Biochemist: The starting design is an antibody Fv against a carrier domain-containing protein from Lactococcus.

Target: MVDEQVKDVIASAIETDEGVTRRVKSDDSLADNLDFDSVRMMILITLLEEKFNLDIDEGEISDIKTVSEVTTFIERKLEKNEK

Starting Fv: VH: QVQLVQSGAEVKKPGSSVKVSCKASGGSSSINGISWVRQAPGQGLEWMGWINAFFDYANYAQKFQGRVIITADESSNTAYMELNSLKSEDTAVYYCAKRRRGNYNLKTGENEPSSDIWGQGTMVTVSS VL: DIVLTQTPLSLPVSLGDQASISCRSSQSLSLFPGFNFFHWYLQKPGQSPKLLIYKVSNRASGVPDRFSGSGSGTDFTLKISRVEAEDLGVYFCSQYIPVLSTTFGAGTKLELK

Predicted structure:
């Protein structure tokens, strides 16, 4: 499922000191709940592009705030690629 | 197709600076994620640094920290690499590059494999 | 700091030979679980480098299937099943850490005997 794959990618973009994977929830805010800054966002964009074989313009995704909004964005990009 | 076109060759004296440009052209293009790589004559590839113009963020290889400045101008789709305090060892071809992922293939209904785009290279010669 | 060690540095071949190039990383690169940004590039004489294999084993656009990449951990291999004249040049391995750095190996020159 794209939702679970996106959560896995977001978890991979989050560094933990002890290797404990942080649970990522669909309604989490990237900035407020997951502490994303600009560097973490650049990492996330790169990992999403590599996971889903997409080209992502930073302007397309920079206004996205929640995990579920990331999933919706990826689903739309993949839907266009299927055509 | 998108292309990266670099400024022309330069001859410089030791102690001076050089600024190489890299313009993205040929349709809609972005200079986010431009890397700079150099190659001295007969030698291998050496990564210098990288910029994302959207986030106004650059990162540099330790060897060049303090001597290299990588910038971008989004309005002109141009990235720049400036190397200061030039030495003879800085004689090299300087490349800009970015990754390009494949497009949707209407014939097969699948994404095409990824590729990359490299500039043509800019020879910088440092001699007295 | 990551060091990539390529062997051999020079690989003389005859056309039609199989060829194998090794690249060893000084560290296992697992900063981002589920991702391995290990790549191979080919630089033909007088040309810019070009992506050949990305993420260990994926052939870049236009790369023929006689090229294959494999590996995990610290050991990676590029193989050419039947060398053709257009394959001659210098092969570089590379490790990418998103946002932070890229490292290149020293190169392997594939050349005629």
């Amino acid at each position: 499922m794209v939702d679970e794959q996106v959560k896995d990618v977001i978890a991979s973009a989050i560094e933990t000191d002890e290797g404990v994977t942080r649970r990522v929830k669909s309604d989490d805010s990237l900035a407020d709940n997951l502490d994303f800054d600009s560097v973490r966002m650049m990492i996330l964009i790169t990992l999403l592009e590599e996971k889903f074989n997409l080209d992502i313009d930073e302007g397309e995704i920079s206004d996205i705030k929640t995990v579920s909004e990331v999933t919706t964005f990826i689903e739309r990009k993949l839907e266009k690629n299927e055509k | 197709q998108v292309q990266l076109v670099q400024s022309g060759a330069e001859v410089k004296k030791p102690g001076s600076s050089v600024k190489v440009s890299c313009k993205a052209s040929g349709g809609s293009s972005s200079i986010n994620g431009i890397s700079w790589v150099r190659q001295a004559p007969g030698q291998g590839l050496e990564w210098m640094g990288w910029i994302n113009a959207f986030f106004d963020y650059a990162n540099y290889a330790q060897k060049f920290q303090g001597r290299v400045i990588i910038t971008a101008d989004e309005s002109s789709n141009t990235a720049y690499m400036e190397l200061n305090s030039l030495k003879s060892e800085d004689t090299a071809v300087y490349y800009c590059a970015k990754r390009r992922r494949g497009n949707y293939n209407l014939k097969t209904g699948e994404n095409e494999p990824s590729s990359d785009i490299w500039g043509q290279g800019t020879m910088v010669t440092v001699s007295s | 700091d990551i060091v990539l060690t390529q062997t051999p540095l020079s690989l003389p071949v005859s056309l039609g030979d199989q060829a194998s190039i090794s690249c060893r990383s000084s560290q296992s690169l697992s900063l981002f679980p589920g991702f391995n940004f290990f790549h191979w590039y080919l630089q033909k004489p007088g040309q810019s480098p070009k992506l050949l294999i990305y993420k260990v084993s994926n052939r870049a656009s236009g790369v023929p299937d006689r090229f294959s990449g494999s590996g995990s951990g610290t050991d990676f291999t590029l193989k050419i099943s039947r060398v053709e004249a257009e394959d001659l040049g210098v092969y570089f391995c590379s490790q990418y850490i998103p946002v932070l750095s890229t490292t290149f190996g020293a190169g392997t020159k594939l050349e005629l005997k």

With each chain numbered sequentially, how does it sit?

Structural biologist: The structures and outcomes are model predictions, so experiments might show something different. VH Phe55 and Tyr57 and VL Val99 surround the target's helical Met42, while VL Phe32, Phe35 and Phe37 cover its Leu47. VH Arg99, VH Arg101 and VL Lys55 form salt bridges with target Glu50, and VH Asn32 and Asn52 hydrogen-bond to target Glu58.

Biochemist: What happens with serine in place of VL Pro33, in CDR-L1?

Structural biologist: Predicted affinity increases. Proline rests against target Ser12 and makes a backbone hydrogen bond to it. Serine keeps that bond and adds hydrogen bonds to target Glu15, as does the neighbouring VL Phe32 backbone. Serine offers a hydroxyl and a backbone NH, both missing from proline, which probably suits the carboxylate. This variant becomes the parent.

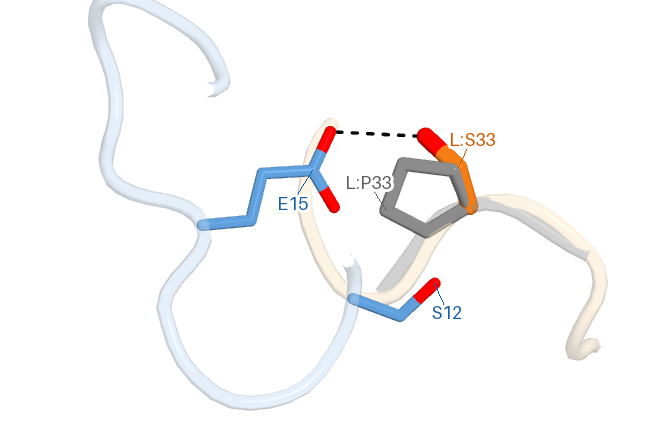
Serine (orange) in place of VL Pro33 (gray), with target Ser12 and Glu15 (blue). Only one of the repeated predictions is pictured each time, with dashes for its possible hydrogen bonds; only those that persist from model to model count as bonds in the text.

Biochemist: And arginine in place of VH Gly33, in CDR-H1?

Structural biologist: It comes out ahead in the prediction. Glycine has no steady contact, whereas arginine forms salt bridges with target Glu49 and Glu58 and hydrogen-bonds to the target's Ile56 backbone. A long, positive side chain between acids seems to outweigh the losses elsewhere, which include VH Trp50 against target Met42 and the VL Phe32 bond to Glu15. The parent now carries both swaps.

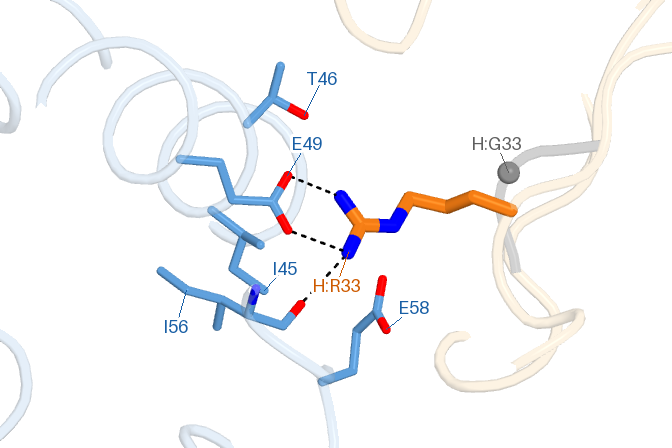
Arginine in place of VH Gly33, with target Glu49, Ile56 and Glu58.

Biochemist: What about histidine in place of VH Arg101, in CDR-H3?

Structural biologist: The ranking is essentially unchanged, so the parent stays. Arginine forms salt bridges with target Glu49 and Glu50 and lies along Leu54 and Asp55. Histidine covers the same stretch and hydrogen-bonds to Glu50 and Asp55, which may make up for the lost salt bridges.

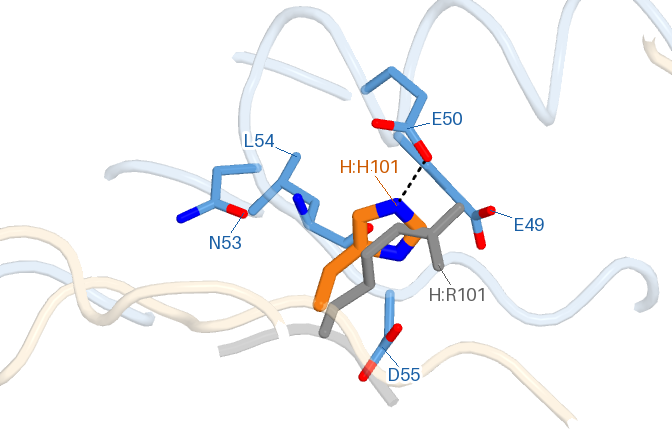
Histidine in place of VH Arg101, with target Glu49, Glu50, Leu54 and Asp55.

Biochemist: How does tryptophan do in place of VH Asn52, in CDR-H2?

Structural biologist: It ranks level with the parent. Like asparagine, it touches target Met42 and hydrogen-bonds to Glu58, and its ring also reaches Ile45. Other contacts shift, with VH Arg99 losing its salt bridge to target Glu50, so gains and losses may cancel.

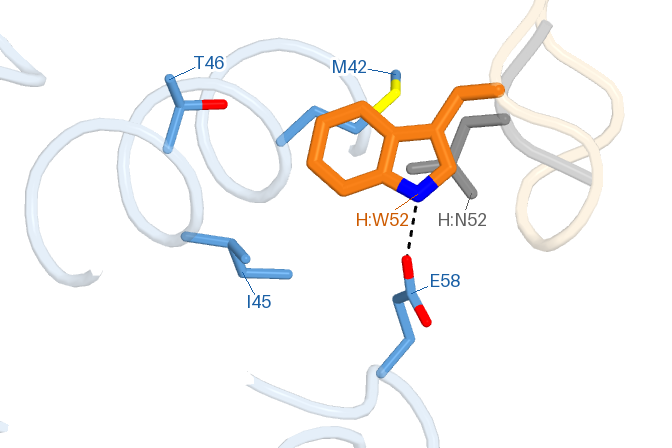
Tryptophan in place of VH Asn52, with target Met42, Ile45 and Glu58.

Biochemist: Suppose we take methionine in place of VH Arg33?

Structural biologist: Predicted affinity decreases. The salt bridges to target Glu49 and Glu58 and the Ile56 backbone bond disappear, leaving methionine just grazing Thr46 and Glu58. Since both glycine and methionine trail arginine, charge and hydrogen bonding probably matter more here than length alone. Arginine stays.

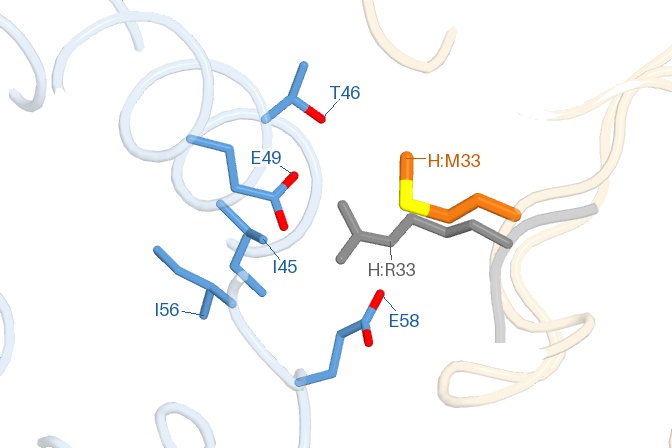
Methionine in place of VH Arg33, with target Thr46, Glu49, Ile56 and Glu58.

Biochemist: And threonine in place of VH Gly102, in CDR-H3?

Structural biologist: The prediction hardly moves. Glycine has no lasting contact, and threonine only brushes target Asn53. VH Arg101 loses its salt bridge to target Glu49, with no evident net cost.

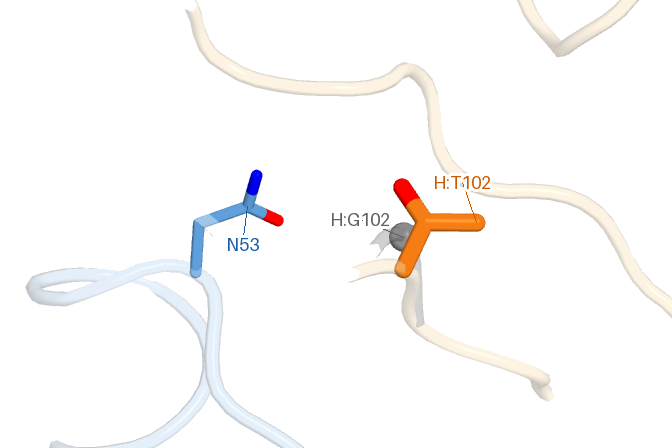
Threonine in place of VH Gly102, with target Asn53.

Biochemist: What does methionine do in place of VL Val99, in CDR-L3?

Structural biologist: That variant ranks lower, so valine remains. Valine nestles against target Met42 and Ile43, and methionine keeps both while reaching Val39. The contacts don't explain the drop, though a compact, branched side chain may fit this helix better than a flexible one.

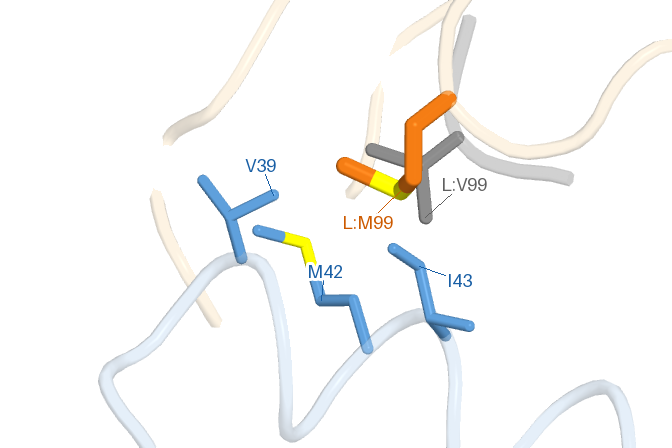
Methionine in place of VL Val99, with target Val39, Met42 and Ile43.

Biochemist: How about leucine in place of VL Phe38, in CDR-L1?

Structural biologist: Predicted affinity holds steady. Neither side chain engages the target consistently, which probably explains why exchanging one hydrophobic residue for another matters little.

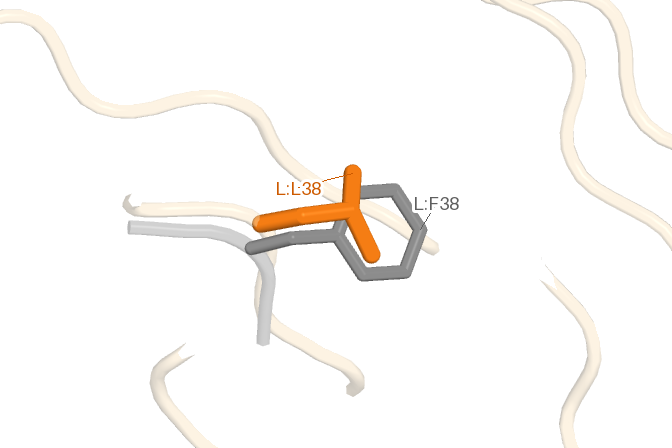
Leucine in place of VL Phe38, with no target residue near enough to draw.

Biochemist: And tyrosine in place of VH Asn111, in CDR-H3?

Structural biologist: It comes out even in the prediction. Asparagine leans on target Asn53, while tyrosine meets Asn81 and hydrogen-bonds to it. VH Tyr104 meanwhile lets go of target Asn81 and Glu82, so the loop seems merely to trade contacts.

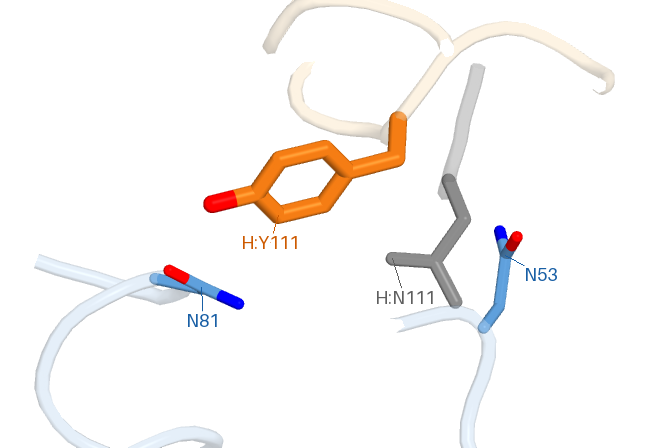
Tyrosine in place of VH Asn111, with target Asn53 and Asn81.

Biochemist: What follows from asparagine in place of VL Tyr96, in CDR-L3?

Structural biologist: There is no real change in rank. In the parent, tyrosine only skims target Thr46, and the shorter asparagine makes no steady contact. The ring apparently contributes little.

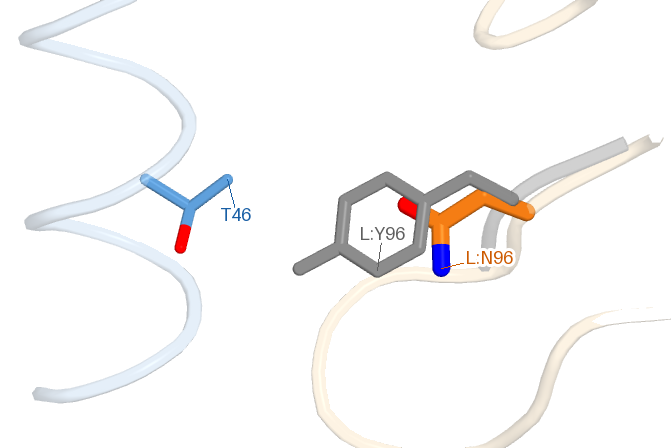
Asparagine in place of VL Tyr96, with target Thr46.

Biochemist: And proline in place of VH Ser30, in CDR-H1?

Structural biologist: The variant ranks alongside the parent. Serine's faint contact with target Asp57 goes, as does the salt bridge from VH Arg101 to target Glu49. This edge position seems to tolerate a more rigid residue.

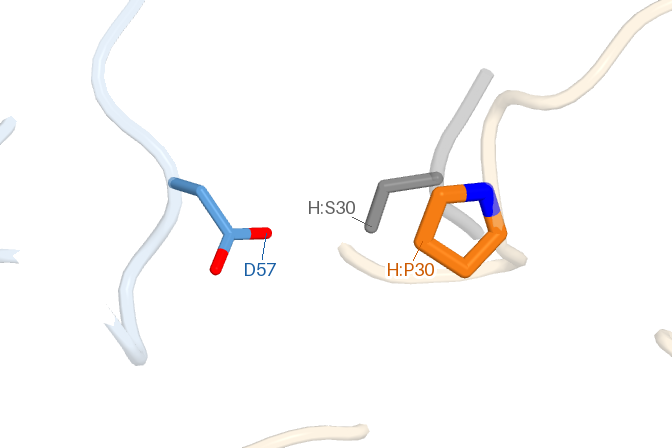
Proline in place of VH Ser30, with target Asp57.

Biochemist: What about tyrosine in place of VH Arg101?

Structural biologist: Predicted affinity stays about the same. Tyrosine gives up arginine's salt bridges but lies along target Glu49, Glu50, Asn53, Leu54 and Asp55, hydrogen-bonding to Glu50. Together with histidine, it suggests that a sizeable hydrogen-bond donor is enough here.

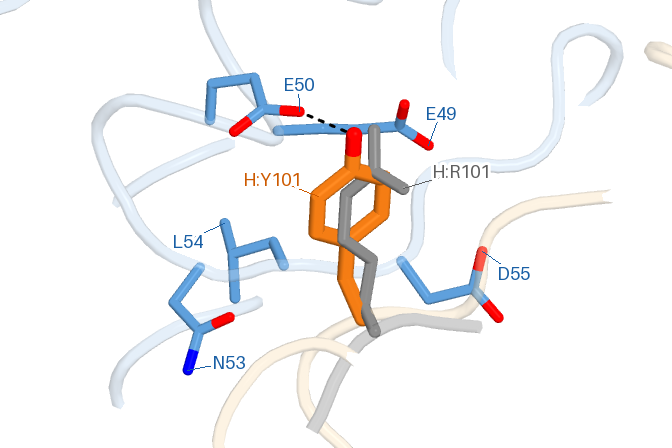
Tyrosine in place of VH Arg101, with target Glu49, Glu50, Asn53, Leu54 and Asp55.

Biochemist: How does histidine fare in place of VL Lys55, in CDR-L2?

Structural biologist: Neither comes out ahead in the prediction. Lysine forms a salt bridge with target Glu50 and bonds to its backbone, while histidine still touches and hydrogen-bonds to that residue. Lysine's charge may be dispensable because VH arginines also pair with this glutamate.

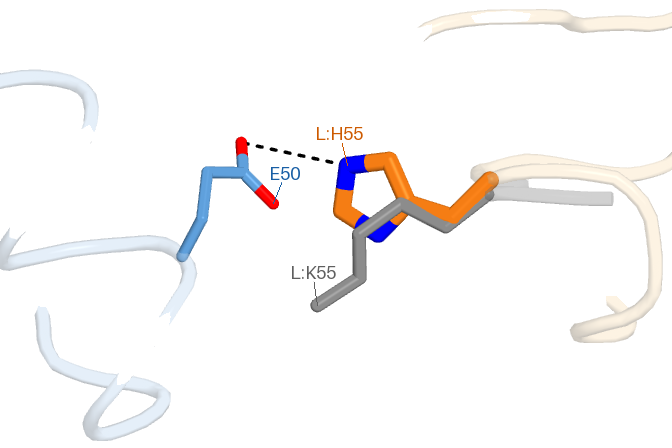
Histidine in place of VL Lys55, with target Glu50.

Biochemist: And tyrosine in place of VH Phe54, in CDR-H2?

Structural biologist: The two rank about equally. Phenylalanine lies over target Glu58, Gly59 and Ser62. Tyrosine keeps Glu58 and Gly59 but loses Ser62, and its hydroxyl finds no steady partner on the target.

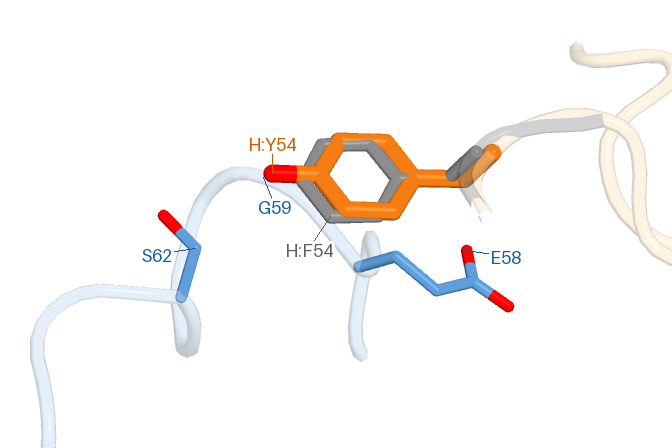
Tyrosine in place of VH Phe54, with target Glu58, Gly59 and Ser62.

Biochemist: What about arginine in place of VH Phe54?

Structural biologist: Predicted affinity is much the same. Arginine stays against target Glu58, leaves Gly59 and Ser62, and forms a salt bridge with Asp57. Charge pairing may compensate for the lost ring contacts, but it brings no net gain.

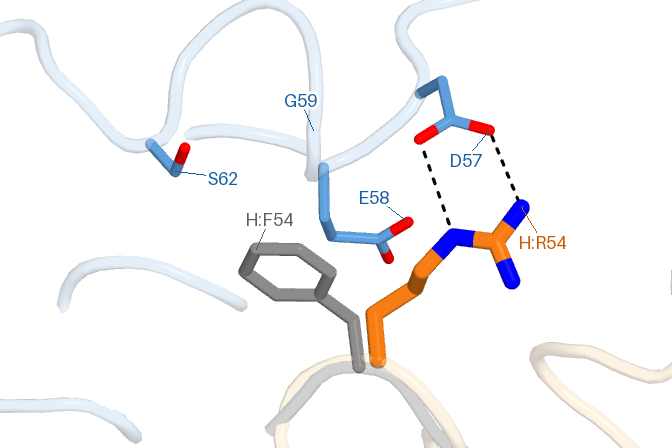
Arginine in place of VH Phe54, with target Asp57, Glu58, Gly59 and Ser62.

Biochemist: Which design is best overall?

Structural biologist: The parent with serine in place of VL Pro33 and arginine in place of VH Gly33. It ranks far higher than the start, and its interface is predicted with confidence.

Final Fv: VH: QVQLVQSGAEVKKPGSSVKVSCKASGGSSSINRISWVRQAPGQGLEWMGWINAFFDYANYAQKFQGRVIITADESSNTAYMELNSLKSEDTAVYYCAKRRRGNYNLKTGENEPSSDIWGQGTMVTVSS VL: DIVLTQTPLSLPVSLGDQASISCRSSQSLSLFSGFNFFHWYLQKPGQSPKLLIYKVSNRASGVPDRFSGSGSGTDFTLKISRVEAEDLGVYFCSQYIPVLSTTFGAGTKLELK

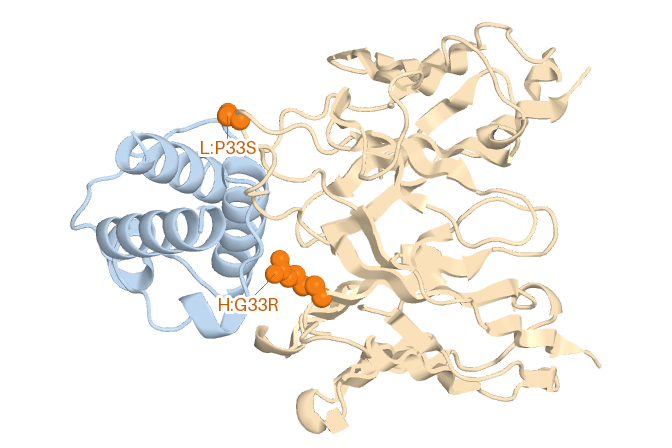
The final complex, with the target pale blue, the Fv pale orange and the side chains that differ from the start as orange spheres.

Biochemist: So what does this target want from a binder?

Structural biologist: The predictions favor hydrophobic cover flanked by polar partners for its acids. VH Phe55 and Tyr57 and a compact VL Val99 cover the target's Met42 region, and VL Phe32, Phe35 and Phe37 cover its Leu47, although none of these aromatics is varied here. VH position 33 favors arginine, reaching target Glu49 and Glu58, and VL position 33 favors serine, bonding to target Ser12 and Glu15.

Around target Glu50, hydrogen-bond donors can individually replace the charges at VH 101 or VL 55. VH 52 accepts asparagine or tryptophan, and VH 54 an aromatic ring or arginine. The predictions argue against glycine or methionine at VH 33, proline at VL 33 and methionine at VL 99, and they do not reward extra contacts for their own sake.